Student: The target is an acyl carrier protein from the Terrabacteria group. What is its binding site like?

Tutor: It is a mostly helical surface, with a hydrophobic patch ringed by acidic residues. All structures and binding outcomes here are computed rather than measured.

Student: The target sequence is: MNNLDKIKNIVAENLGCSVEELDENTNLIEDLKADSLDIVELTMAIEEEFGISIKDEDIEKINTIGNILEYVEK

The starting antibody Fv is: VH: EVQLVQSGAEVKKPGSSVKVSCKASGGSFRYSVISWVRQAPGQGLEWMGGILTVLGIINYAQKFQGRVTITADESTSTAYMELSSLRSEDTAVYYCARLVLGPSGYWSWGQGTLVTVSS VL: NFMLTQPHSVSESPGKTVTISCTRSSGSIRPKDLYWYQQRPGSAPTTVIYRELRLRSGVPDRFSGSIDSSSNSASLTISGLKTEDEADYYCQSSDGPRLLFVFGGGTKLTVL

A model of the two together, with the target as the first chain:
């Protein structure tokens, strides 16, 4: 399973949406109506899956699934 | 094990301020919501406000807006609540409660801090 | 904002079953945001039910939670009532900003 597919699964589980409706351009707030707690919980799930630490200031820069992918693949 | 230890009981005069501390141990303080709740004698639980520590987002209940200040110090894993312009009706037990975010998280409560406001 | 409405008090005999309701005024009750607390006199509240209707470790399995979407309400059910269950019970939830926490008014359970 590639990184994008892993990220889409995590987003679908955490926000309660269908994986089939997600792509790199999907906006977490505008399209999926995520709030600040959703974003933080999603950040925690991403950190756990990929074994990374996301800086506090970078959490606010995560707006799309593509943004998550770019962060993970650094 | 998540534990919250609050500062000790206080007796205050009307018009003064009180600052209650809440030291958290266990779990991630960074990924926590710290909530402050009070309970006047014989009354129910009344939410005062809370902070999402990682983003520093603070919300206050409208009743307390302008009198309450909530802060958190990540380096000491301690949250604070300060209530100003105290009145006799502010006599209550003040609780902090912490939710460590994530699927297994639940609210853990501090032991409570009695604040008595009397002349 | 929304409100959580609970009955002021409920009572029932030992060994029987009681249900405490918690009705949300607007927006849907979500299992991940619903909590139930027990508070005995002189003590801090303790969690009984947390997200996804899970029981906190150490809470007897005669306690259970449920949600009825059609009435937008949650219920705490206690079967096999014991005198030690006599306490105040609060439901709690949050909304979109999530830092706006709402408590129900509390329900005093008396075991006669």
């Amino acid at each position: 399973m590639n990184n994008l597919d892993k990220i889409k699964n995590i987003v679908a589980e955490n926000l309660g949406c269908s994986v089939e409706e997600l792509d790199e351009n999907t906006n977490l707030i505008e399209d999926l109506k995520a709030d600040s707690l959703d974003i933080v919980e999603l950040t925690m799930a991403i950190e756990e899956e990929f074994g990374i630490s996301i800086k506090d200031e970078d959490i606010e820069k995560i707006n799309t699934i593509g943004n998550i992918l770019e962060y993970v693949e650094k | 094990e998540v534990q919250l230890v609050q500062s000790g009981a206080e007796v205050k005069k009307p018009g003064s301020s009180v600052k209650v501390s809440c030291k958290a141990s266990g779990g991630s303080f960074r990924y926590s919501v710290i909530s402050w709740v009070r309970q006047a004698p014989g009354q129910g639980l009344e939410w005062m406000g809370g902070i999402l520590t990682v983003l520093g987002i603070i919300n206050y209940a409208q009743k307390f807006q302008g009198r309450v200040t909530i802060t958190a110090d990540e380096s000491t894993s301690t949250a604070y609540m300060e209530l100003s312009s105290l009145r006799s009706e502010d006599t209550a037990v003040y609780y902090c409660a912490r939710l460590v975010l994530g699927p297994s998280g639940y609210w853990s409560w501090g032991q409570g801090t009695l604040v008595t406001v009397s002349s | 904002n929304f409100m959580l409405t609970q009955p002021h008090s409920v009572s029932e005999s030992p060994g029987k079953t009681v249900t405490i309701s918690c009705t949300r005024s607007s927006g849907s009750i979500r299992p991940k945001d619903l909590y139930w607390y027990q508070q005995r006199p002189g003590s801090a509240p303790t969690t009984v039910i947390y997200r996804e209707l899970r029981l906190r470790s150490g809470v007897p399995d005669r306690f259970s939670g449920s949600i009825d979407s059609s009435s937008n309400s949650a219920s705490l059910t206690i079967s096999g009532l014991k005198t030690e269950d006599e306490a105040d019970y609060y439901c709690q939830s949050s909304d979109g900003p999530r830092l706006l926490f709402v408590f129900g008014g509390g329900t005093k359970l008396t075991v006669l």

Tutor: Binder residues carry H: for the heavy chain or L: for the light, and target residues have no prefix. Numbering runs sequentially along each chain. Each round builds on the template, the best design so far.

Student: Should H:Tyr31 to Glu, H:Leu55 to Arg, H:Ile57 to Tyr and L:Gly96 to Asn be avoided as a set?

Tutor: Yes, predicted binding drops sharply, and no reliable pose emerges. In the template, H:Tyr31 in CDR-H1 covers Val40 and Met44 and hydrogen-bonds to Glu47, while H:Leu55 in CDR-H2 rests against Val40 and Ile59. Charges probably suit that patch poorly, though no replacement is isolated.

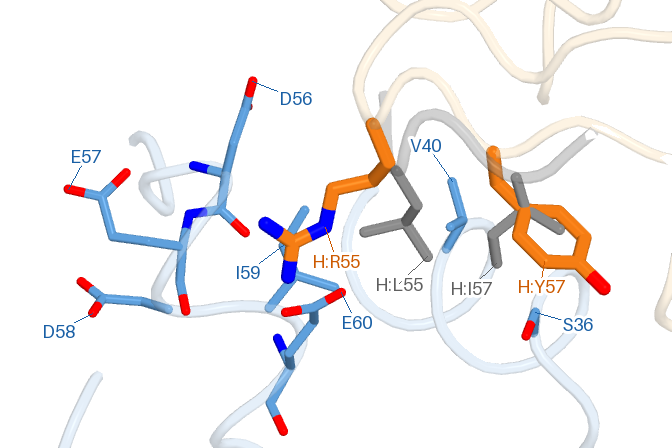
H:Leu55 to Arg and H:Ile57 to Tyr, laid onto the template's pose near Ser36, Val40 and Ile59, with old side chains gray, new ones orange and target residues blue. Here and below, any dashes link polar atoms that lie close in one sampled model; the text follows the consensus of the predictions, so the two can differ.

Student: Does L:Ser94 to Tyr help or hurt?

Tutor: Neither, by prediction, so the template stays. This CDR-L3 serine has no stable contact, whereas the ring reaches Leu37. However, L:Arg98 loses Leu37 and its salt bridge to Asp38, perhaps cancelling the gain.

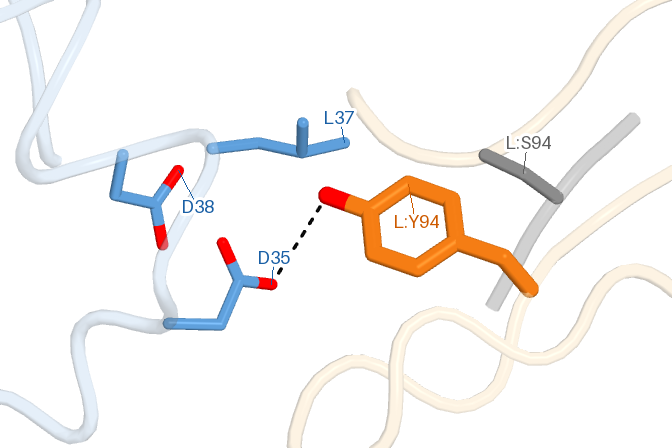
L:Ser94 to Tyr beside Asp35, Leu37 and Asp38.

Student: What happens to binding with H:Val54 to Met and H:Ile57 to Tyr?

Tutor: Predicted binding decreases greatly. These CDR-H2 positions still meet Val40 and graze Ser36, respectively, but H:Leu101 loses Met44, and L:Arg98 loses Leu37 and Asp38. The extra bulk may disturb the fit elsewhere.

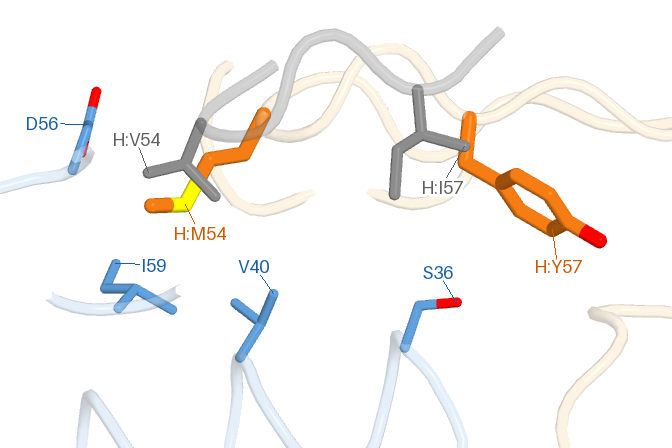
H:Val54 to Met and H:Ile57 to Tyr near Ser36 and Val40.

Student: Should H:Leu101 to Asp with L:Arg98 to Ile be avoided?

Tutor: Yes, modelled binding drops. The CDR-H3 leucine nestles among Leu37, Val40, Glu41 and Met44, while aspartate only brushes Leu37 and Met44. Isoleucine trades arginine's salt bridges with Asp35 and Asp38 for packing against Ile29 and Ser36, and the pose shifts. Either loss could be responsible.

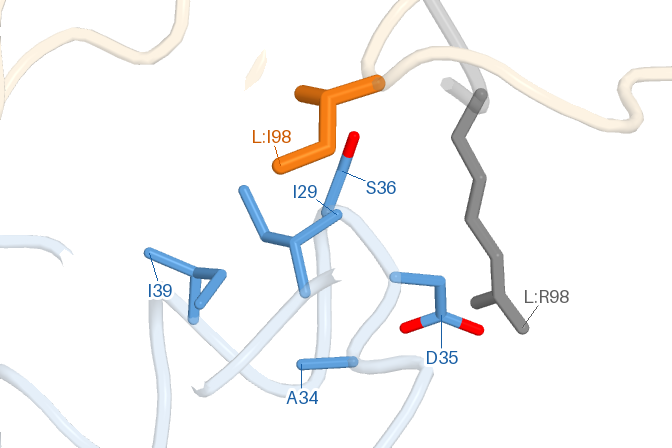
L:Arg98 to Ile near Ile29, Asp35 and Ser36, with the old binder laid onto the new pose.

Student: Does L:Ser94 to Tyr with L:Pro97 to Tyr help or hurt?

Tutor: It helps predicted binding, and this becomes the template. Where proline only skims Asp35, L:Tyr97 lies against Ala34 and Asp35 and hydrogen-bonds to the Lys33 backbone. L:Tyr94 again reaches Leu37 while L:Arg98 loses Leu37 and Asp38. Since L:Tyr94 alone is neutral, the gain likely comes from L:Tyr97 or the pairing.

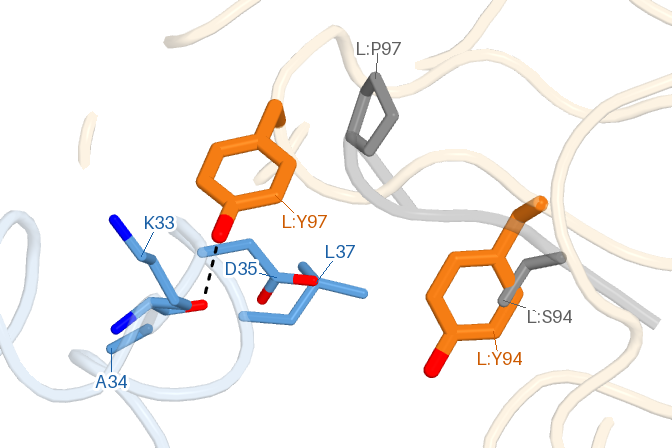
L:Pro97 to Tyr and L:Ser94 to Tyr beside Lys33, Ala34, Asp35 and Leu37.

Student: Suppose I introduce H:Arg30 to Lys, H:Tyr31 to Asp, H:Leu52 to Val and L:Lys32 to Arg. What happens?

Tutor: Computed binding falls steeply. H:Arg30's salt bridge to Asp56 and hydrogen bond to the Ile54 backbone vanish, H:Asp31 keeps only Met44, and H:Val52 lets go of Ser36, Leu37 and Val40. In a shifted pose, L:Arg32 keeps the Asp38 bridge and bonds to the Leu15 and Lys33 backbones, apparently too little compensation.

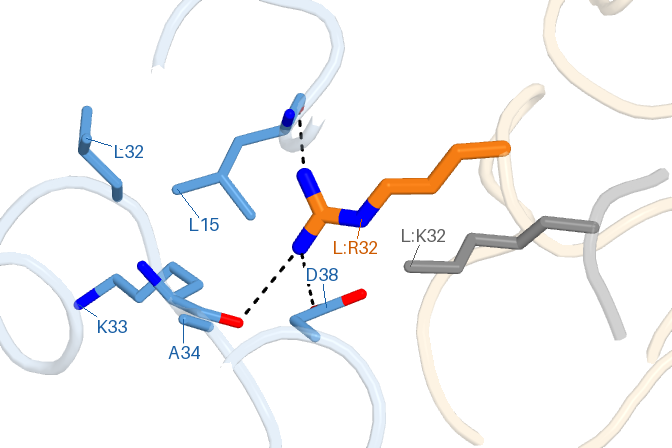
L:Lys32 to Arg near Leu15, Lys33 and Asp38.

Student: Should H:Ile57 to Met be avoided?

Tutor: No, it boosts predicted binding and joins the template. Isoleucine hardly reaches Ser36, whereas methionine settles against it, plausibly because it is longer and unbranched. H:Val33 also takes over a Leu37 contact from H:Leu52.

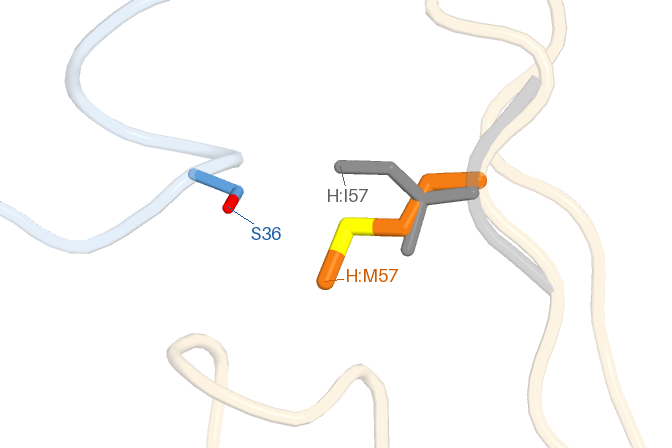
H:Ile57 to Met beside Ser36.

Student: Do H:Gly102 to Tyr, L:Arg30 to His, L:Arg51 to His and L:Tyr94 to Ile help or hurt?

Tutor: They hurt predicted binding badly. H:Tyr102 reaches Met44, Ala45 and Glu48, but Glu41 loses glycine's backbone hydrogen bond, L:Arg51's salt bridge and H:Leu101's packing. L:Ile94 only grazes Leu37, and L:His30 has no lasting contact. Stripping Glu41 of partners is a plausible cause.

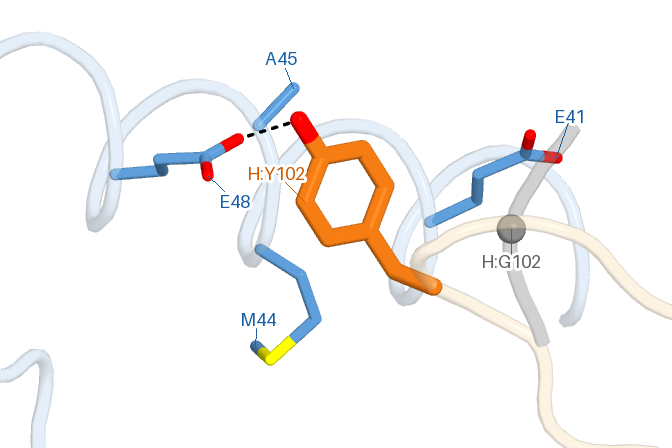
H:Gly102 to Tyr near Glu41, Met44, Ala45 and Glu48.

Student: What happens to binding with H:Trp107 to Pro?

Tutor: Predicted binding stays put, and so does the template. Neither residue engages the target from this CDR-H3 position.

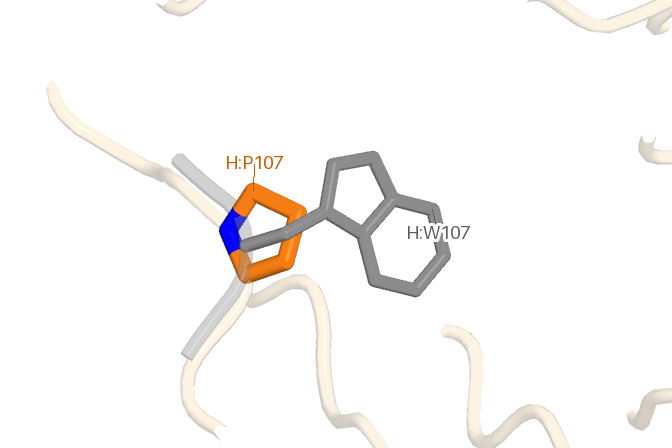
H:Trp107 to Pro, with no target residue close enough to draw.

Student: Should I avoid combining H:Val33 to Arg, H:Gly102 to Lys, L:Tyr94 to Val and L:Tyr97 to Val?

Tutor: Yes, expected binding plunges, with no trustworthy pose to inspect. The template uses these positions to hold Leu37, Glu41 and the Lys33 to Asp35 loop. Long charged side chains may crowd the interface, and valines probably lack the tyrosines' reach.

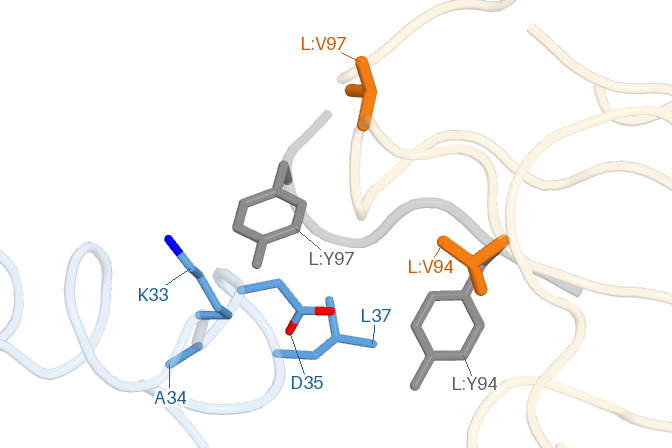
L:Tyr97 to Val and L:Tyr94 to Val, laid onto the template's pose near Lys33, Ala34, Asp35 and Leu37.

Student: Do H:Arg30 to Gln, H:Tyr31 to Ile, H:Leu52 to Asp and L:Tyr97 to Phe help or hurt?

Tutor: They hurt greatly in the prediction, and the pose is uncertain. They remove the charge that pairs with Asp56 and the hydroxyls available to Glu47 and the Lys33 backbone, and put an acid where leucine meets Ser36 and Val40. Any of these could contribute.

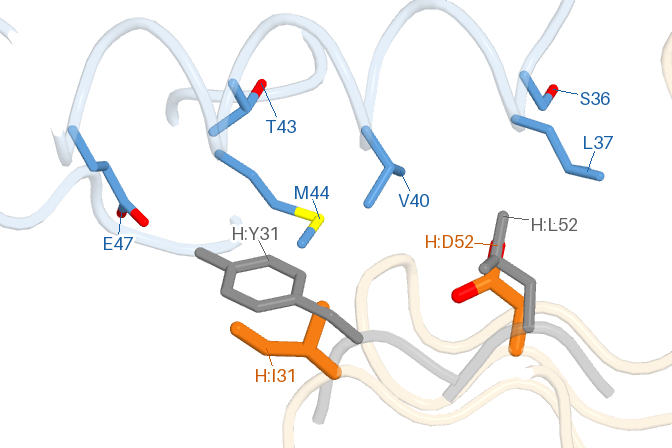
H:Tyr31 to Ile and H:Leu52 to Asp, laid onto the template's pose near Ser36, Val40, Met44 and Glu47.

Student: If I introduce H:Ser104 to Asp, what happens?

Tutor: Modelled binding holds level, so the template is unchanged. Neither side chain makes a stable contact from this part of CDR-H3, although H:Leu101 regains Met44.

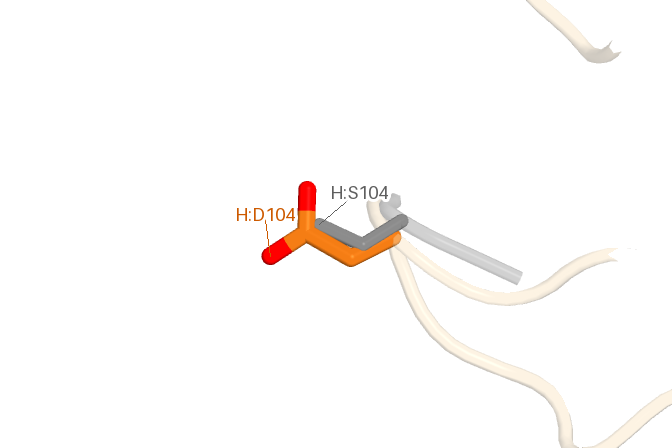
H:Ser104 to Asp, with no target residue in drawing range.

Student: Should H:Thr53 to Ile with L:Glu52 to Asn be avoided?

Tutor: Not necessarily; the pair is predicted to be neutral, and the template stays. These CDR-H2 and CDR-L2 positions hold no target residue before or after, though L:Tyr97 loses its packing against Lys33.

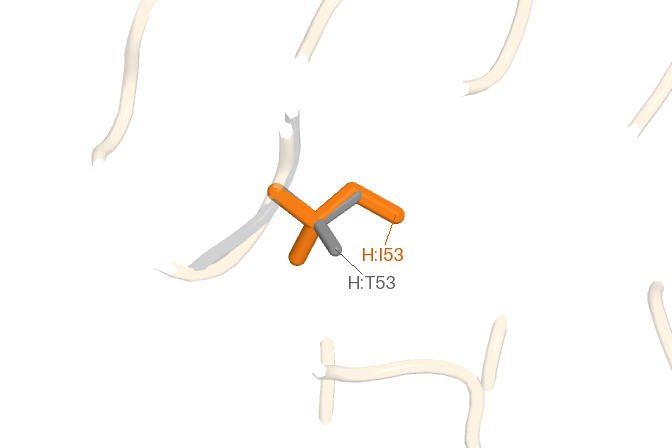
H:Thr53 to Ile, with no target residue near enough to show.

Student: Does H:Val54 to Thr with L:Tyr94 to Phe help or hurt?

Tutor: It hurts computed binding. Their respective contacts with Val40 and Leu37 persist, but H:Leu52 loses Val40, H:Met57 loses Ser36, and L:Asp33 comes near the like-charged Asp35. A hydroxyl added beside Val40, or one removed from the ring, may unsettle the fit.

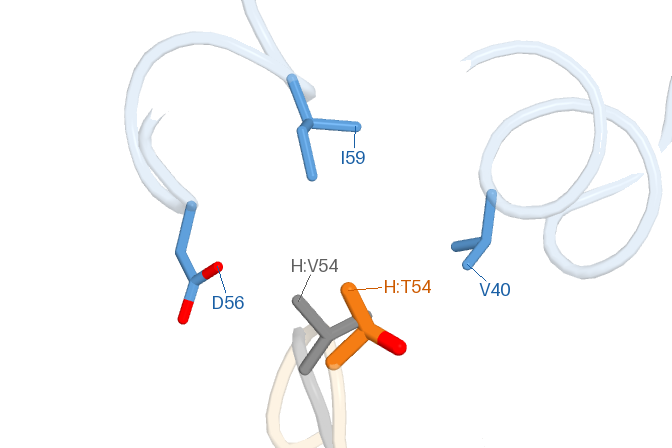
H:Val54 to Thr near Val40, Asp56 and Ile59.

Student: What happens to binding with L:Leu53 to Asn?

Tutor: Predicted binding decreases. Neither residue at this CDR-L2 position engages the target. L:Tyr97 loses packing against Lys33, yet L:Arg30 and L:Lys32 gain salt bridges to Asp38 and Glu41, respectively, so the contacts do not explain the result.

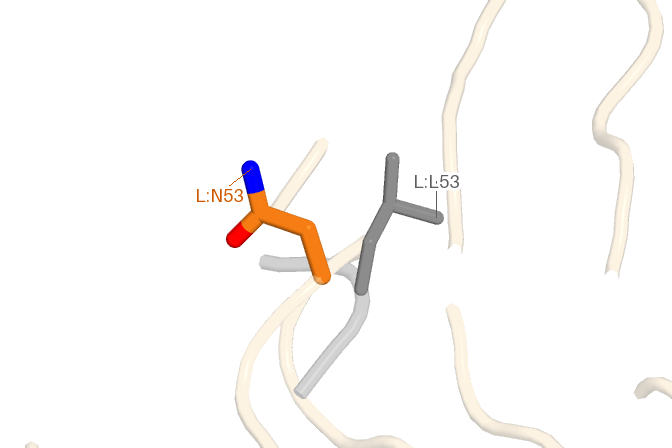
L:Leu53 to Asn, with no target residue close enough to draw.

Student: Should I avoid combining H:Thr53 to Ile, H:Ser104 to Asp, H:Trp107 to Pro and L:Arg30 to Ser?

Tutor: No, predicted binding improves, and all four enter the template. L:Arg30 in CDR-L1 only brushes Asp35, and none of the new residues holds the target, so contacts offer no explanation. The heavy-chain replacements are neutral in earlier rounds, but L:Ser30 is never tried alone, so it cannot take sole credit.

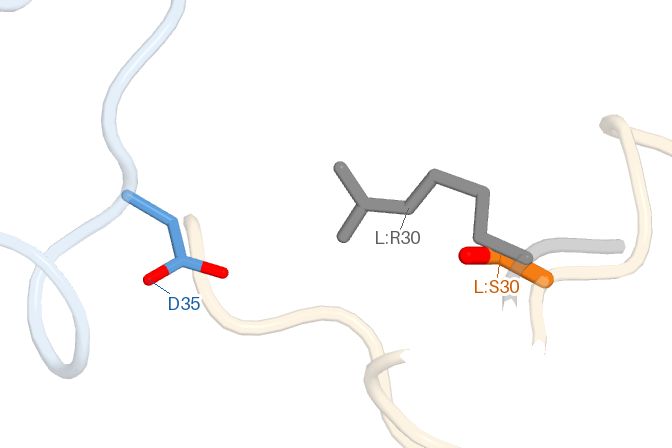
L:Arg30 to Ser near Asp35.

Student: Which design is best overall?

Tutor: This latest template, predicted to bind far better than the start. It carries H:Ile53, H:Met57, H:Asp104, H:Pro107, L:Ser30, L:Tyr94 and L:Tyr97.

Its sequence is: VH: EVQLVQSGAEVKKPGSSVKVSCKASGGSFRYSVISWVRQAPGQGLEWMGGILIVLGMINYAQKFQGRVTITADESTSTAYMELSSLRSEDTAVYYCARLVLGPDGYPSWGQGTLVTVSS VL: NFMLTQPHSVSESPGKTVTISCTRSSGSISPKDLYWYQQRPGSAPTTVIYRELRLRSGVPDRFSGSIDSSSNSASLTISGLKTEDEADYYCQSYDGYRLLFVFGGGTKLTVL

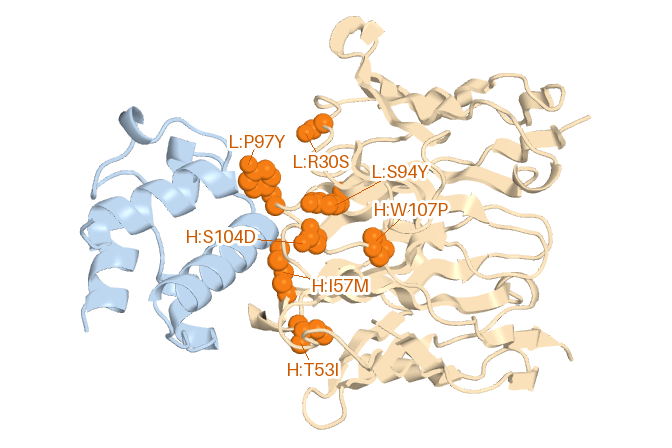
The final complex, with the target pale blue, the binder pale orange and side chains that differ from the start as orange spheres.

Student: So what does this target want from a binder?

Tutor: The predictions favor hydrophobic side chains over Leu37, Val40 and Ile59, supplied by H:Val33, H:Val54, H:Leu55, H:Leu101 and L:Tyr94, with H:Leu52 and a flexible H:Met57 against Ser36. They favor tyrosines that both pack and hydrogen-bond: H:Tyr31 at Val40, Met44 and Glu47, and L:Tyr97 along Lys33 to Asp35. Around the acidic rim they favor positive charges, with H:Arg30 at Asp56, L:Lys32 at Asp35 and Asp38, and L:Arg51 at Glu41, which the H:Gly102 backbone also holds.

Judging mostly from combined replacements, they disfavor charges on the hydrophobic patch, extra bulk at H:54 and H:57 together, and taking partners away from Glu41 or Asp56. They also favor leucine over asparagine at H:53's light-chain namesake, L:53, so even positions without a stable target contact need care.